Scientist: The target is a PqqD family protein from Streptomyces: MTYRLADGVTVAETDGGTVILDLRTGAYRLLNESGAAVLRHLTEHGAQGDAPARAIAELSARHPEAADAIPGDVHLVVRALLEAKVVERS

The starting antibody Fv, numbered sequentially along each chain, is: VH: EVQLVESGGGLVQPGGSLRLSCAASGFTLSFLAMHWVRQAPGKGLEWVASIYLVIDDTSYADSVKGRFTISADTSKNTAYLQMNSLRAEDTAVYYCARPYHDEDDPESSAVYFGYWGQGTLVTVSS VL: DIQMTQSPSSLSASVGDRVTITCRASQSIGNRLAWYQQKPGKAPKLLIYSASTLQSGVPSRFSGSRSGTDFTLTISSLQPEDFATYYCQQDKSYPLTFGQGTKVEIK

Folding the sequences together gives this model.
């Protein structure tokens, strides 16, 4: 399964974190560092069919105390991004 | 070991407000999808609210929209449910719950509540 | 919204009986259904997820199945600790919804 940023959605880096602007609705979302990592793995090249697994690996390495919870949480974030139409399957 | 402990329940008059807390241990809330589920006395289970903390995305049952707010404070490893404009029909035991995830499921985006707190009672009465 | 219609609302059974509880979804949900057990004064406990997969630590006398939008929880030989209320829950779409529950009582 591969993913891409939905048409009409832009991503910007700010001092406060990664910002998603949905030009279709005008909605504005601020991601924390971990949410930005998930989004980056979903939308950047080289993530052919394994973007959630790569995000899990990166985040588990950074947060070993949360390693048991991270796989489930990453998959739920991916579902939320799809439902909000921030990303789509490609 | 994953544990969830609710607190903040009590007796409140209609139109009042109450804030529930769900203290988590055995995992870190930074990536928490957290849910509130309630059960009126002698009745079934009703989903109330969800938060996907990483993207600050929230959803609510129609019965509580505009009155309840789900939030979290990761520095305290705690989720909250702020309940305003309370009504008699909000009387229930409130559970916080967290999804169970099967590591071997390649489509593991499901919301099955594998971890529950013991609940906190909210009574809305004159 | 997806309604989950659970039946029966209650039943009485003896230890050793085969017990069957059904849950019908108002529209297609695939296998996106869980079963919970709840005893008085306790939080629900997840028994089965993905319609038929047993949660770790759940006795093998519990099983789940699907036929279209009809879902079944079966207890092959009822034990004293199985007297409880059982709920189904769909997670196909928000709002997440539960069946109304089935109370299993000792005869």
């Amino acid at each position: 399964m591969t993913y891409r940023l939905a048409d009409g959605v832009t991503v910007a880096e700010t001092d406060g974190g990664t910002v998603i602007l949905d030009l279709r609705t005008g909605a504005y979302r601020l991601l924390n560092e971990s949410g930005a990592a998930v989004l980056r793995h979903l939308t950047e090249h080289g993530a052919q069919g394994d973007a959630p697994a790569r995000a899990i690996a990166e985040l588990s390495a950074r947060h070993p105390e949360a390693a048991d919870a991270i796989p489930g949480d990453v998959h739920l974030v991916v579902r939320a991004l799809l439902e909000a139409k921030v990303v789509e399957r490609s | 070991e994953v544990q969830l402990v609710e607190s903040g329940g009590g007796l409140v008059q209609p139109g009042g407000s109450l804030r529930l807390s769900c203290a988590a241990s055995g995992f870190t809330l930074s990536f928490l999808a957290m849910h509130w589920v309630r059960q009126a006395p002698g009745k079934g289970l009703e989903w109330v609210a969800s938060i996907y903390l990483v993207i600050d995305d929230t959803s609510y049952a129609d019965s509580v929209k505009g009155r309840f707010t789900i939030s979290a404070d990761t520095s305290k490893n705690t989720a909250y449910l702020q309940m305003n404009s309370l009504r008699a029909e909000d009387t229930a035991v409130y559970y916080c719950a967290r999804p169970y995830h099967d590591e071997d499921d390649p489509e593991s985006s499901a919301v099955y509540f594998g971890y529950w707190g013991q609940g906190t009672l909210v009574t809305v009465s004159s | 919204d997806i309604q989950m219609t659970q039946s029966p609302s209650s039943l009485s059974a003896s230890v050793g009986d085969r017990v069957t509880i059904t849950c019908r979804a108002s529209q297609s949900i695939g296998n996106r259904l869980a079963w919970y057990q709840q005893k008085p004064g306790k939080a629900p406990k997840l028994l089965i997820y993905s319609a038929s997969t047993l949660q770790s630590g759940v006795p093998s006398r519990f099983s789940g199945s699907r036929s279209g939008t009809d879902f079944t929880l079966t207890i092959s030989s009822l034990q004293p600790e199985d007297f409880a209320t059982y709920y189904c829950q769909q997670d196909k779409s928000y709002p997440l919804t539960f069946g109304q529950g089935t109370k299993v009582e000792i005869k």

Every structure and binding verdict here is computed, not measured.

The first step is VH P99I+S108N, in CDR-H3. What happens?

Colleague: The starting design has no reliable pose, so neither residue has known contacts. Predicted binding is unchanged, and the variant cannot be placed either.

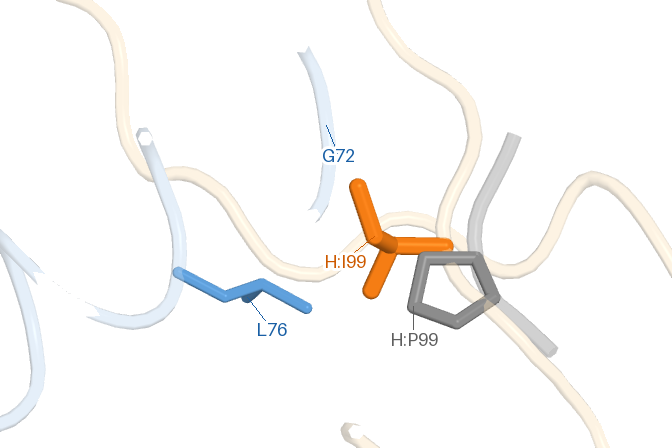
VH P99I near target G72 and L76, with the old side chain gray, the new one orange and target residues blue. Dashes in these pictures mark polar contacts in a single prediction; some don't hold up in repeat predictions, and the text doesn't count them.

Scientist: What about VH R98Y+A110V, in the same loop?

Colleague: Again there are no contacts to compare against. The pair is predicted to be tolerated, but the pose remains unresolved.

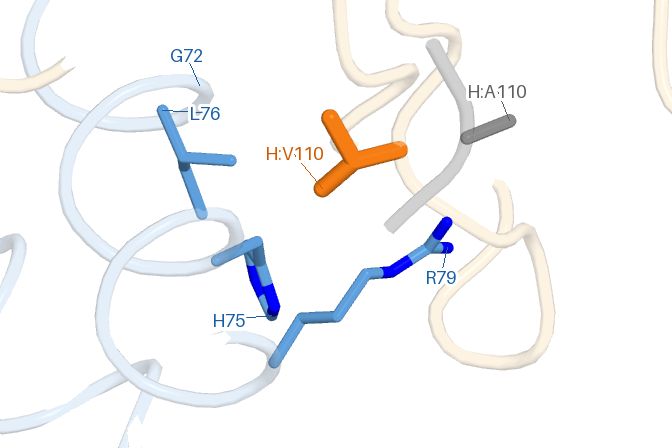
VH A110V with target H75, L76 and R79.

Scientist: And VH F31L+VL Y94D, in CDR-H1 and CDR-L3?

Colleague: Neither aromatic residue has an established partner. Replacing both leaves predicted binding about level, still without a dependable pose.

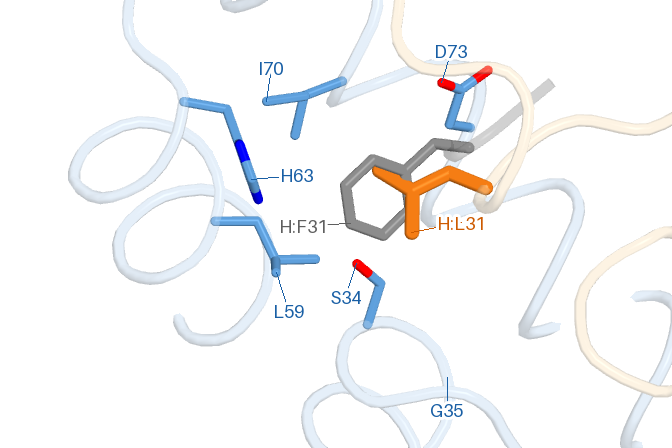
VH F31L with target S34, L59 and I70.

Scientist: VL R32N removes a charge from CDR-L1. How does it fare?

Colleague: The arginine's contacts are unknown, and the substitution is predicted to be neutral. The pose stays uncertain, and the starting design remains the parent.

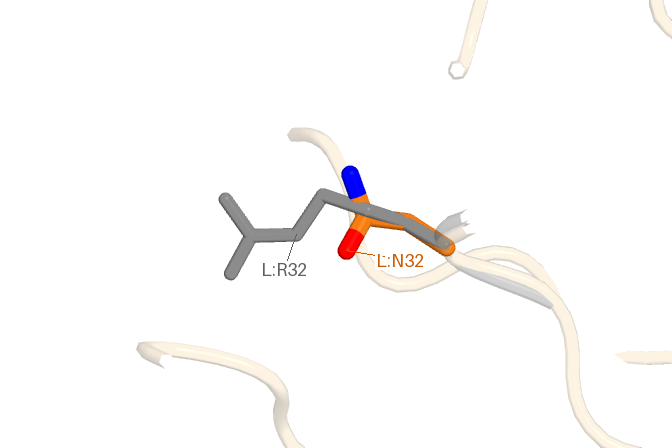
VL R32N, with the old binder overlaid on the new pose and no target residue close enough to draw.

Scientist: Next is VH Y52R+V54S, in CDR-H2.

Colleague: Neither old residue has a defined contact. Predicted binding is stronger, and this becomes the parent. A credible pose appears: VH R52 lies against target A80 and forms a salt bridge with target E83, while VH S54 touches target V77 and hydrogen-bonds to target N32, backbone to backbone. Charge pairing and a snug loop may both help, but their effects cannot be separated.

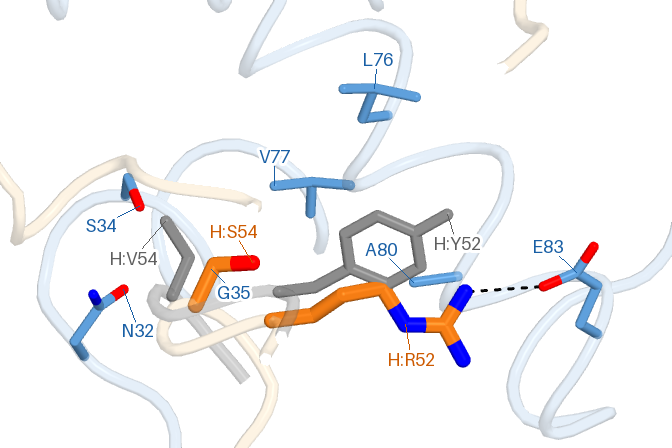
VH Y52R+V54S with target N32, V77, A80 and E83.

Scientist: What does VH I55F do?

Colleague: The isoleucine sits against target L31, A80 and L81, a hydrophobic patch where a loop meets a helix. Phenylalanine is predicted to impair binding, and the pose becomes unreliable. Its ring may be too bulky there.

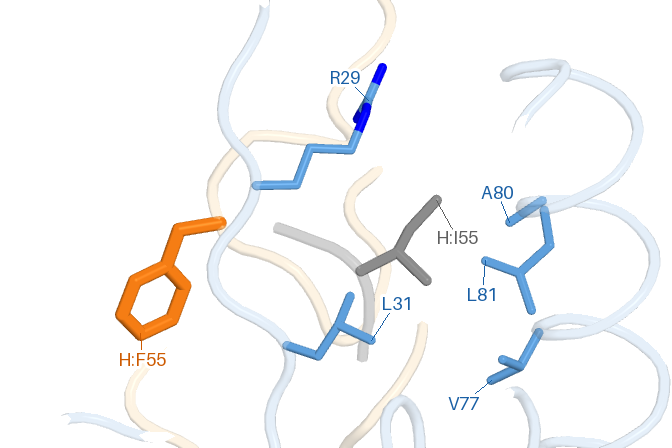
VH I55F overlaid on the parent's pose, with target L31, A80 and L81.

Scientist: And VH S30H+I55S?

Colleague: The backbone of VH S30 hydrogen-bonds to target N32, and VH I55 covers that patch. This variant is a poorer predicted binder, with no trustworthy pose. Serine probably leaves the patch exposed, though the histidine could share the blame.

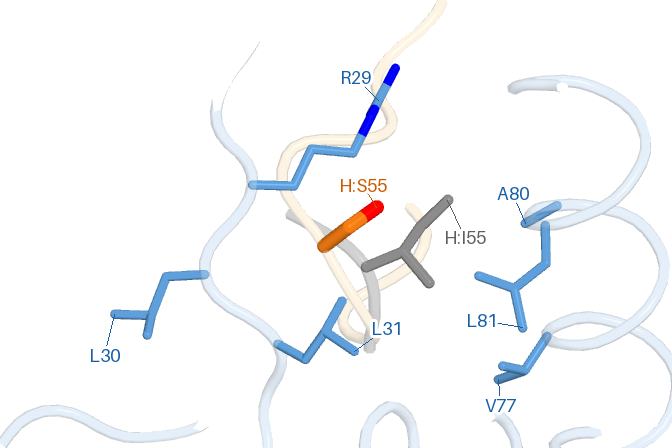
VH I55S overlaid on the parent's pose, with target L31, V77 and L81.

Scientist: VH A110W enlarges a CDR-H3 residue that only grazes target L76 and R79. What follows?

Colleague: It is predicted to be tolerated, and the parent stays. Tryptophan merely grazes the same residues, while VL Y94 loses contact with target E83. The extra bulk apparently finds nothing to fill.

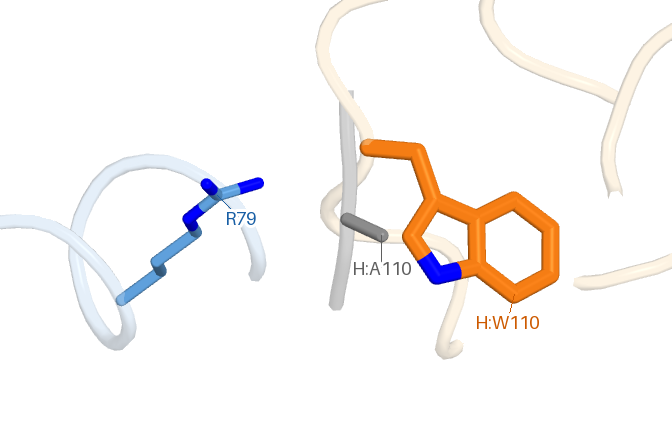
VH A110W beside target R79.

Scientist: What about VH R52S+S54T?

Colleague: These positions supply the salt bridge to target E83, the backbone bond to target N32 and packing against the helix. Predicted binding is weaker, and the pose is no longer secure. Losing arginine's reach or adding threonine's branch could be responsible.

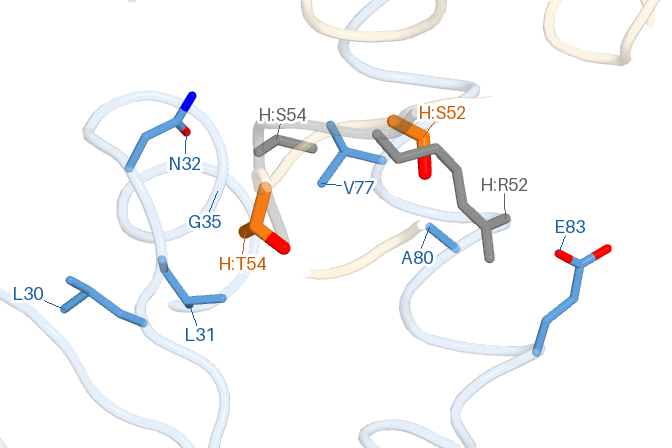
VH R52S+S54T overlaid on the parent's pose, with target N32, V77 and E83.

Scientist: Then comes VH L32G+D56N.

Colleague: VH L32 brushes target D73, and VH D56 brushes the target's strand at R29 and L30. The pair is predicted to be advantageous and is carried forward. VH G32 and N56 still only skim target D73 and L30, respectively, and VL Y94 leaves target E83. The contacts don't explain the gain.

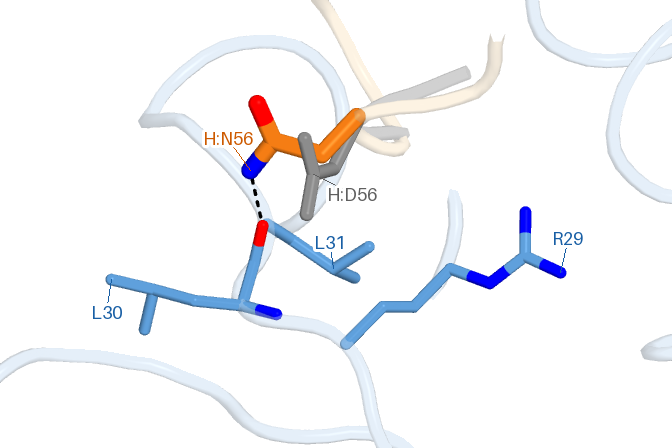
VH D56N with target R29, L30 and L31.

Scientist: How does VH I55Q behave, given the isoleucine's contacts with target L31, A80 and L81?

Colleague: Predicted binding is much weaker, with no convincing pose. A polar amide is probably a poor cover for those nonpolar side chains.

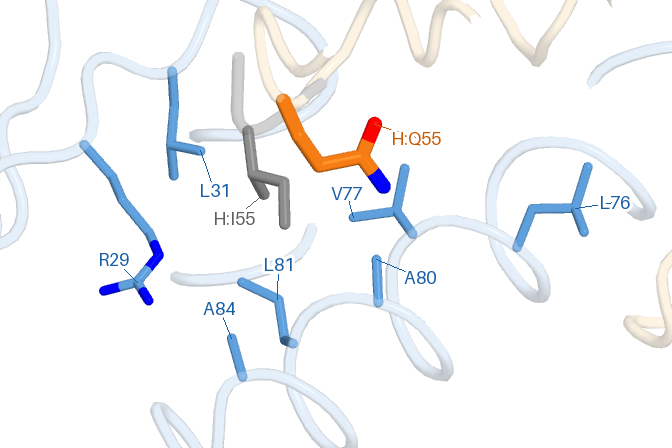
VH I55Q with target L31, A80 and L81.

Scientist: VH D57F replaces a CDR-H2 aspartate that forms a salt bridge with target R29. What is the result?

Colleague: It is a better predicted binder and becomes the parent. The ring rests against target R29, A80, L81 and A84, suggesting that hydrophobic coverage outweighs the charge pair. VH R52 and I55 shift from target A80 to V77, and the arginine gains a salt bridge with target D73. VH P106 loses a backbone hydrogen bond to target H75.

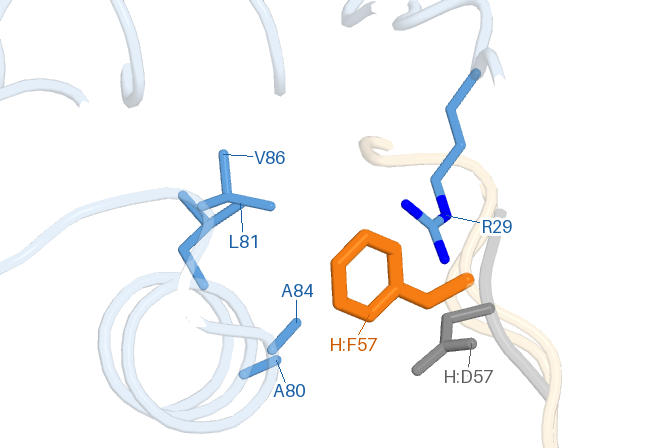
VH D57F with target R29, A80, L81 and A84.

Scientist: Now VH F31L, on its own?

Colleague: In this parent, the phenylalanine contacts target S34 and L59. Leucine is predicted to improve binding greatly and is kept. It retains those partners and reaches target I70, D73, V74 and V77, so the smaller side chain seems to settle deeper between the helices. VH T28 now meets target H63 and A66, and VH S30 hydrogen-bonds to target S34. Some CDR-H2 contacts go, including VH R52's bridge to target D73.

This substitution brought no predicted gain alongside VL Y94D, perhaps because it needs an established pose, or because its companion masked it.

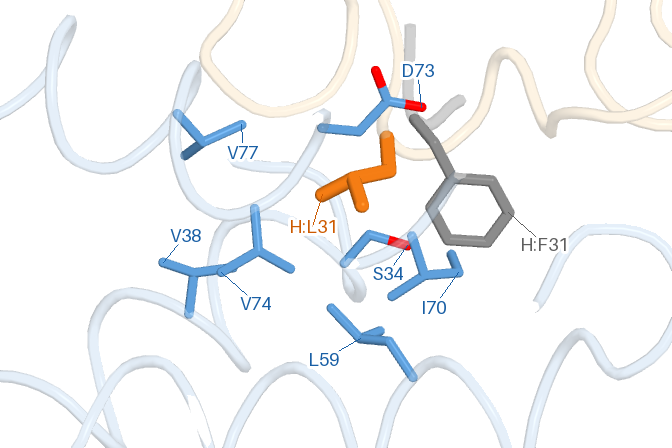
VH F31L with target L59, I70, V74 and V77.

Scientist: What about VH R52T+S54T?

Colleague: VH R52 now leans on target V77, and VH S54 keeps its backbone bond to target N32. The pair is predicted to be severely damaging. VH T52 hardly reaches target V77, though VH T54 touches it and preserves the bond. The pose shifts, and despite new contacts elsewhere, VH T28 and S30 lose those they just gained. Both unfavorable pairs here shorten the arginine and introduce VH T54, so either could be the cause.

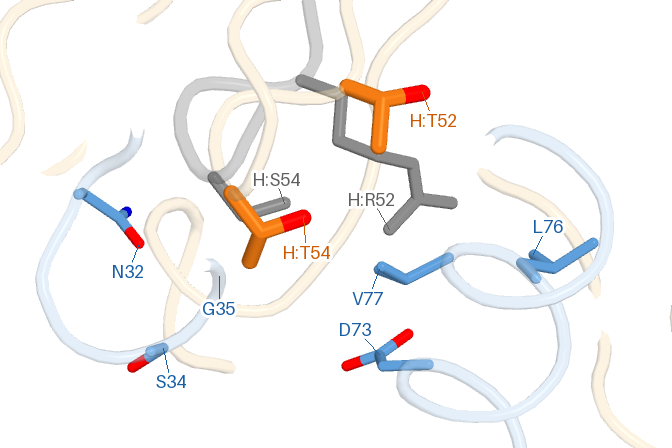
VH R52T+S54T with target N32, D73 and V77.

Scientist: And VH S30L+R98T?

Colleague: VH S30 hydrogen-bonds to target N32 and S34, while VH R98 forms a salt bridge with target D73. Predicted binding is weaker. Leucine keeps only the backbone bond to target N32, and threonine makes no stable contact. VH H101 picks up target A69 and D73, apparently too little to replace the lost polar interactions.

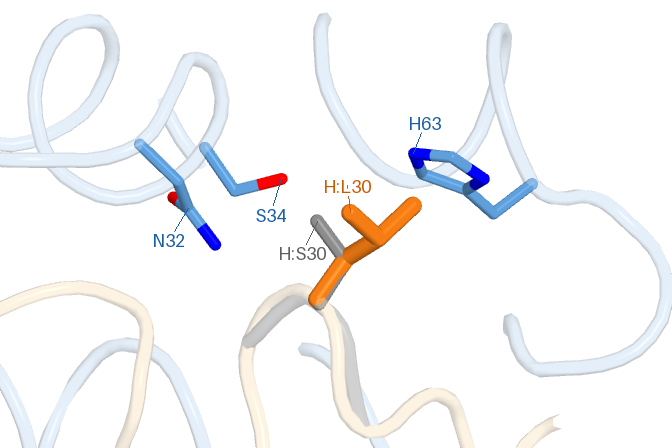
VH S30L with target N32, S34 and H63.

Scientist: What happens with VH I55T?

Colleague: The isoleucine touches target L31, and its backbone hydrogen-bonds to target R29. Threonine makes a far poorer predicted binder. It contacts target L31 and L81 but loses that bond. Although VH N56 and F57 gain contacts, VH L31 slips away from target V74 and V77. A smaller, more polar residue here seems to unsettle the neighboring loop too.

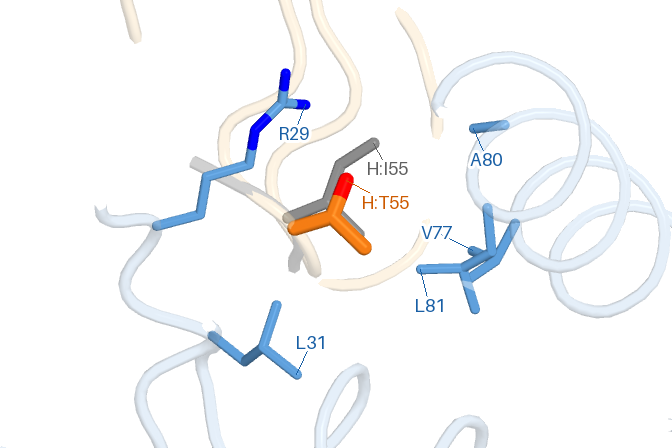
VH I55T with target R29, L31 and L81.

Scientist: Which design is best overall?

Colleague: The one with VH F31L+L32G+Y52R+V54S+D56N+D57F and an unchanged VL. It has a confidently modelled interface and much stronger predicted binding than the start: VH: EVQLVESGGGLVQPGGSLRLSCAASGFTLSLGAMHWVRQAPGKGLEWVASIRLSINFTSYADSVKGRFTISADTSKNTAYLQMNSLRAEDTAVYYCARPYHDEDDPESSAVYFGYWGQGTLVTVSS VL: DIQMTQSPSSLSASVGDRVTITCRASQSIGNRLAWYQQKPGKAPKLLIYSASTLQSGVPSRFSGSRSGTDFTLTISSLQPEDFATYYCQQDKSYPLTFGQGTKVEIK

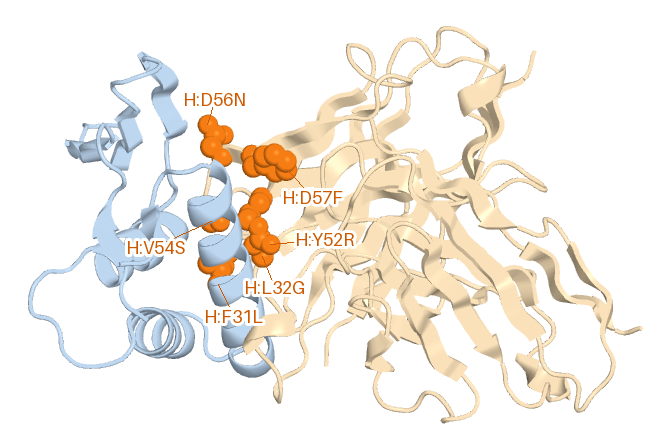
The final complex, with the target pale blue, the binder pale orange and substituted side chains as orange spheres.

Scientist: So what does this target want from a binder?

Colleague: The predictions favor well-fitted aliphatic side chains: leucine at VH 31, among target L59, I70, V74 and V77, and isoleucine at VH 55, against target L31. Around these they favor serines at VH 30 and 54, bonding to target S34 and N32, and arginines at VH 52, against target V77, and VH 98, paired with target D73. The evidence for those serines and arginines comes from paired substitutions. Phenylalanine is preferred to aspartate at VH 57, although it is not among the final model's main contacts.

CDR-H3 also runs along the target helix from G72 to R79, and VL R32 pairs with target E83, albeit close to the like-charged target R79.

The predictions argue against aromatic bulk at VH 31 or 55, polar residues at VH 55, and shortening VH R52 together with threonine at VH 54. Extra bulk at VH 110 offers no predicted benefit.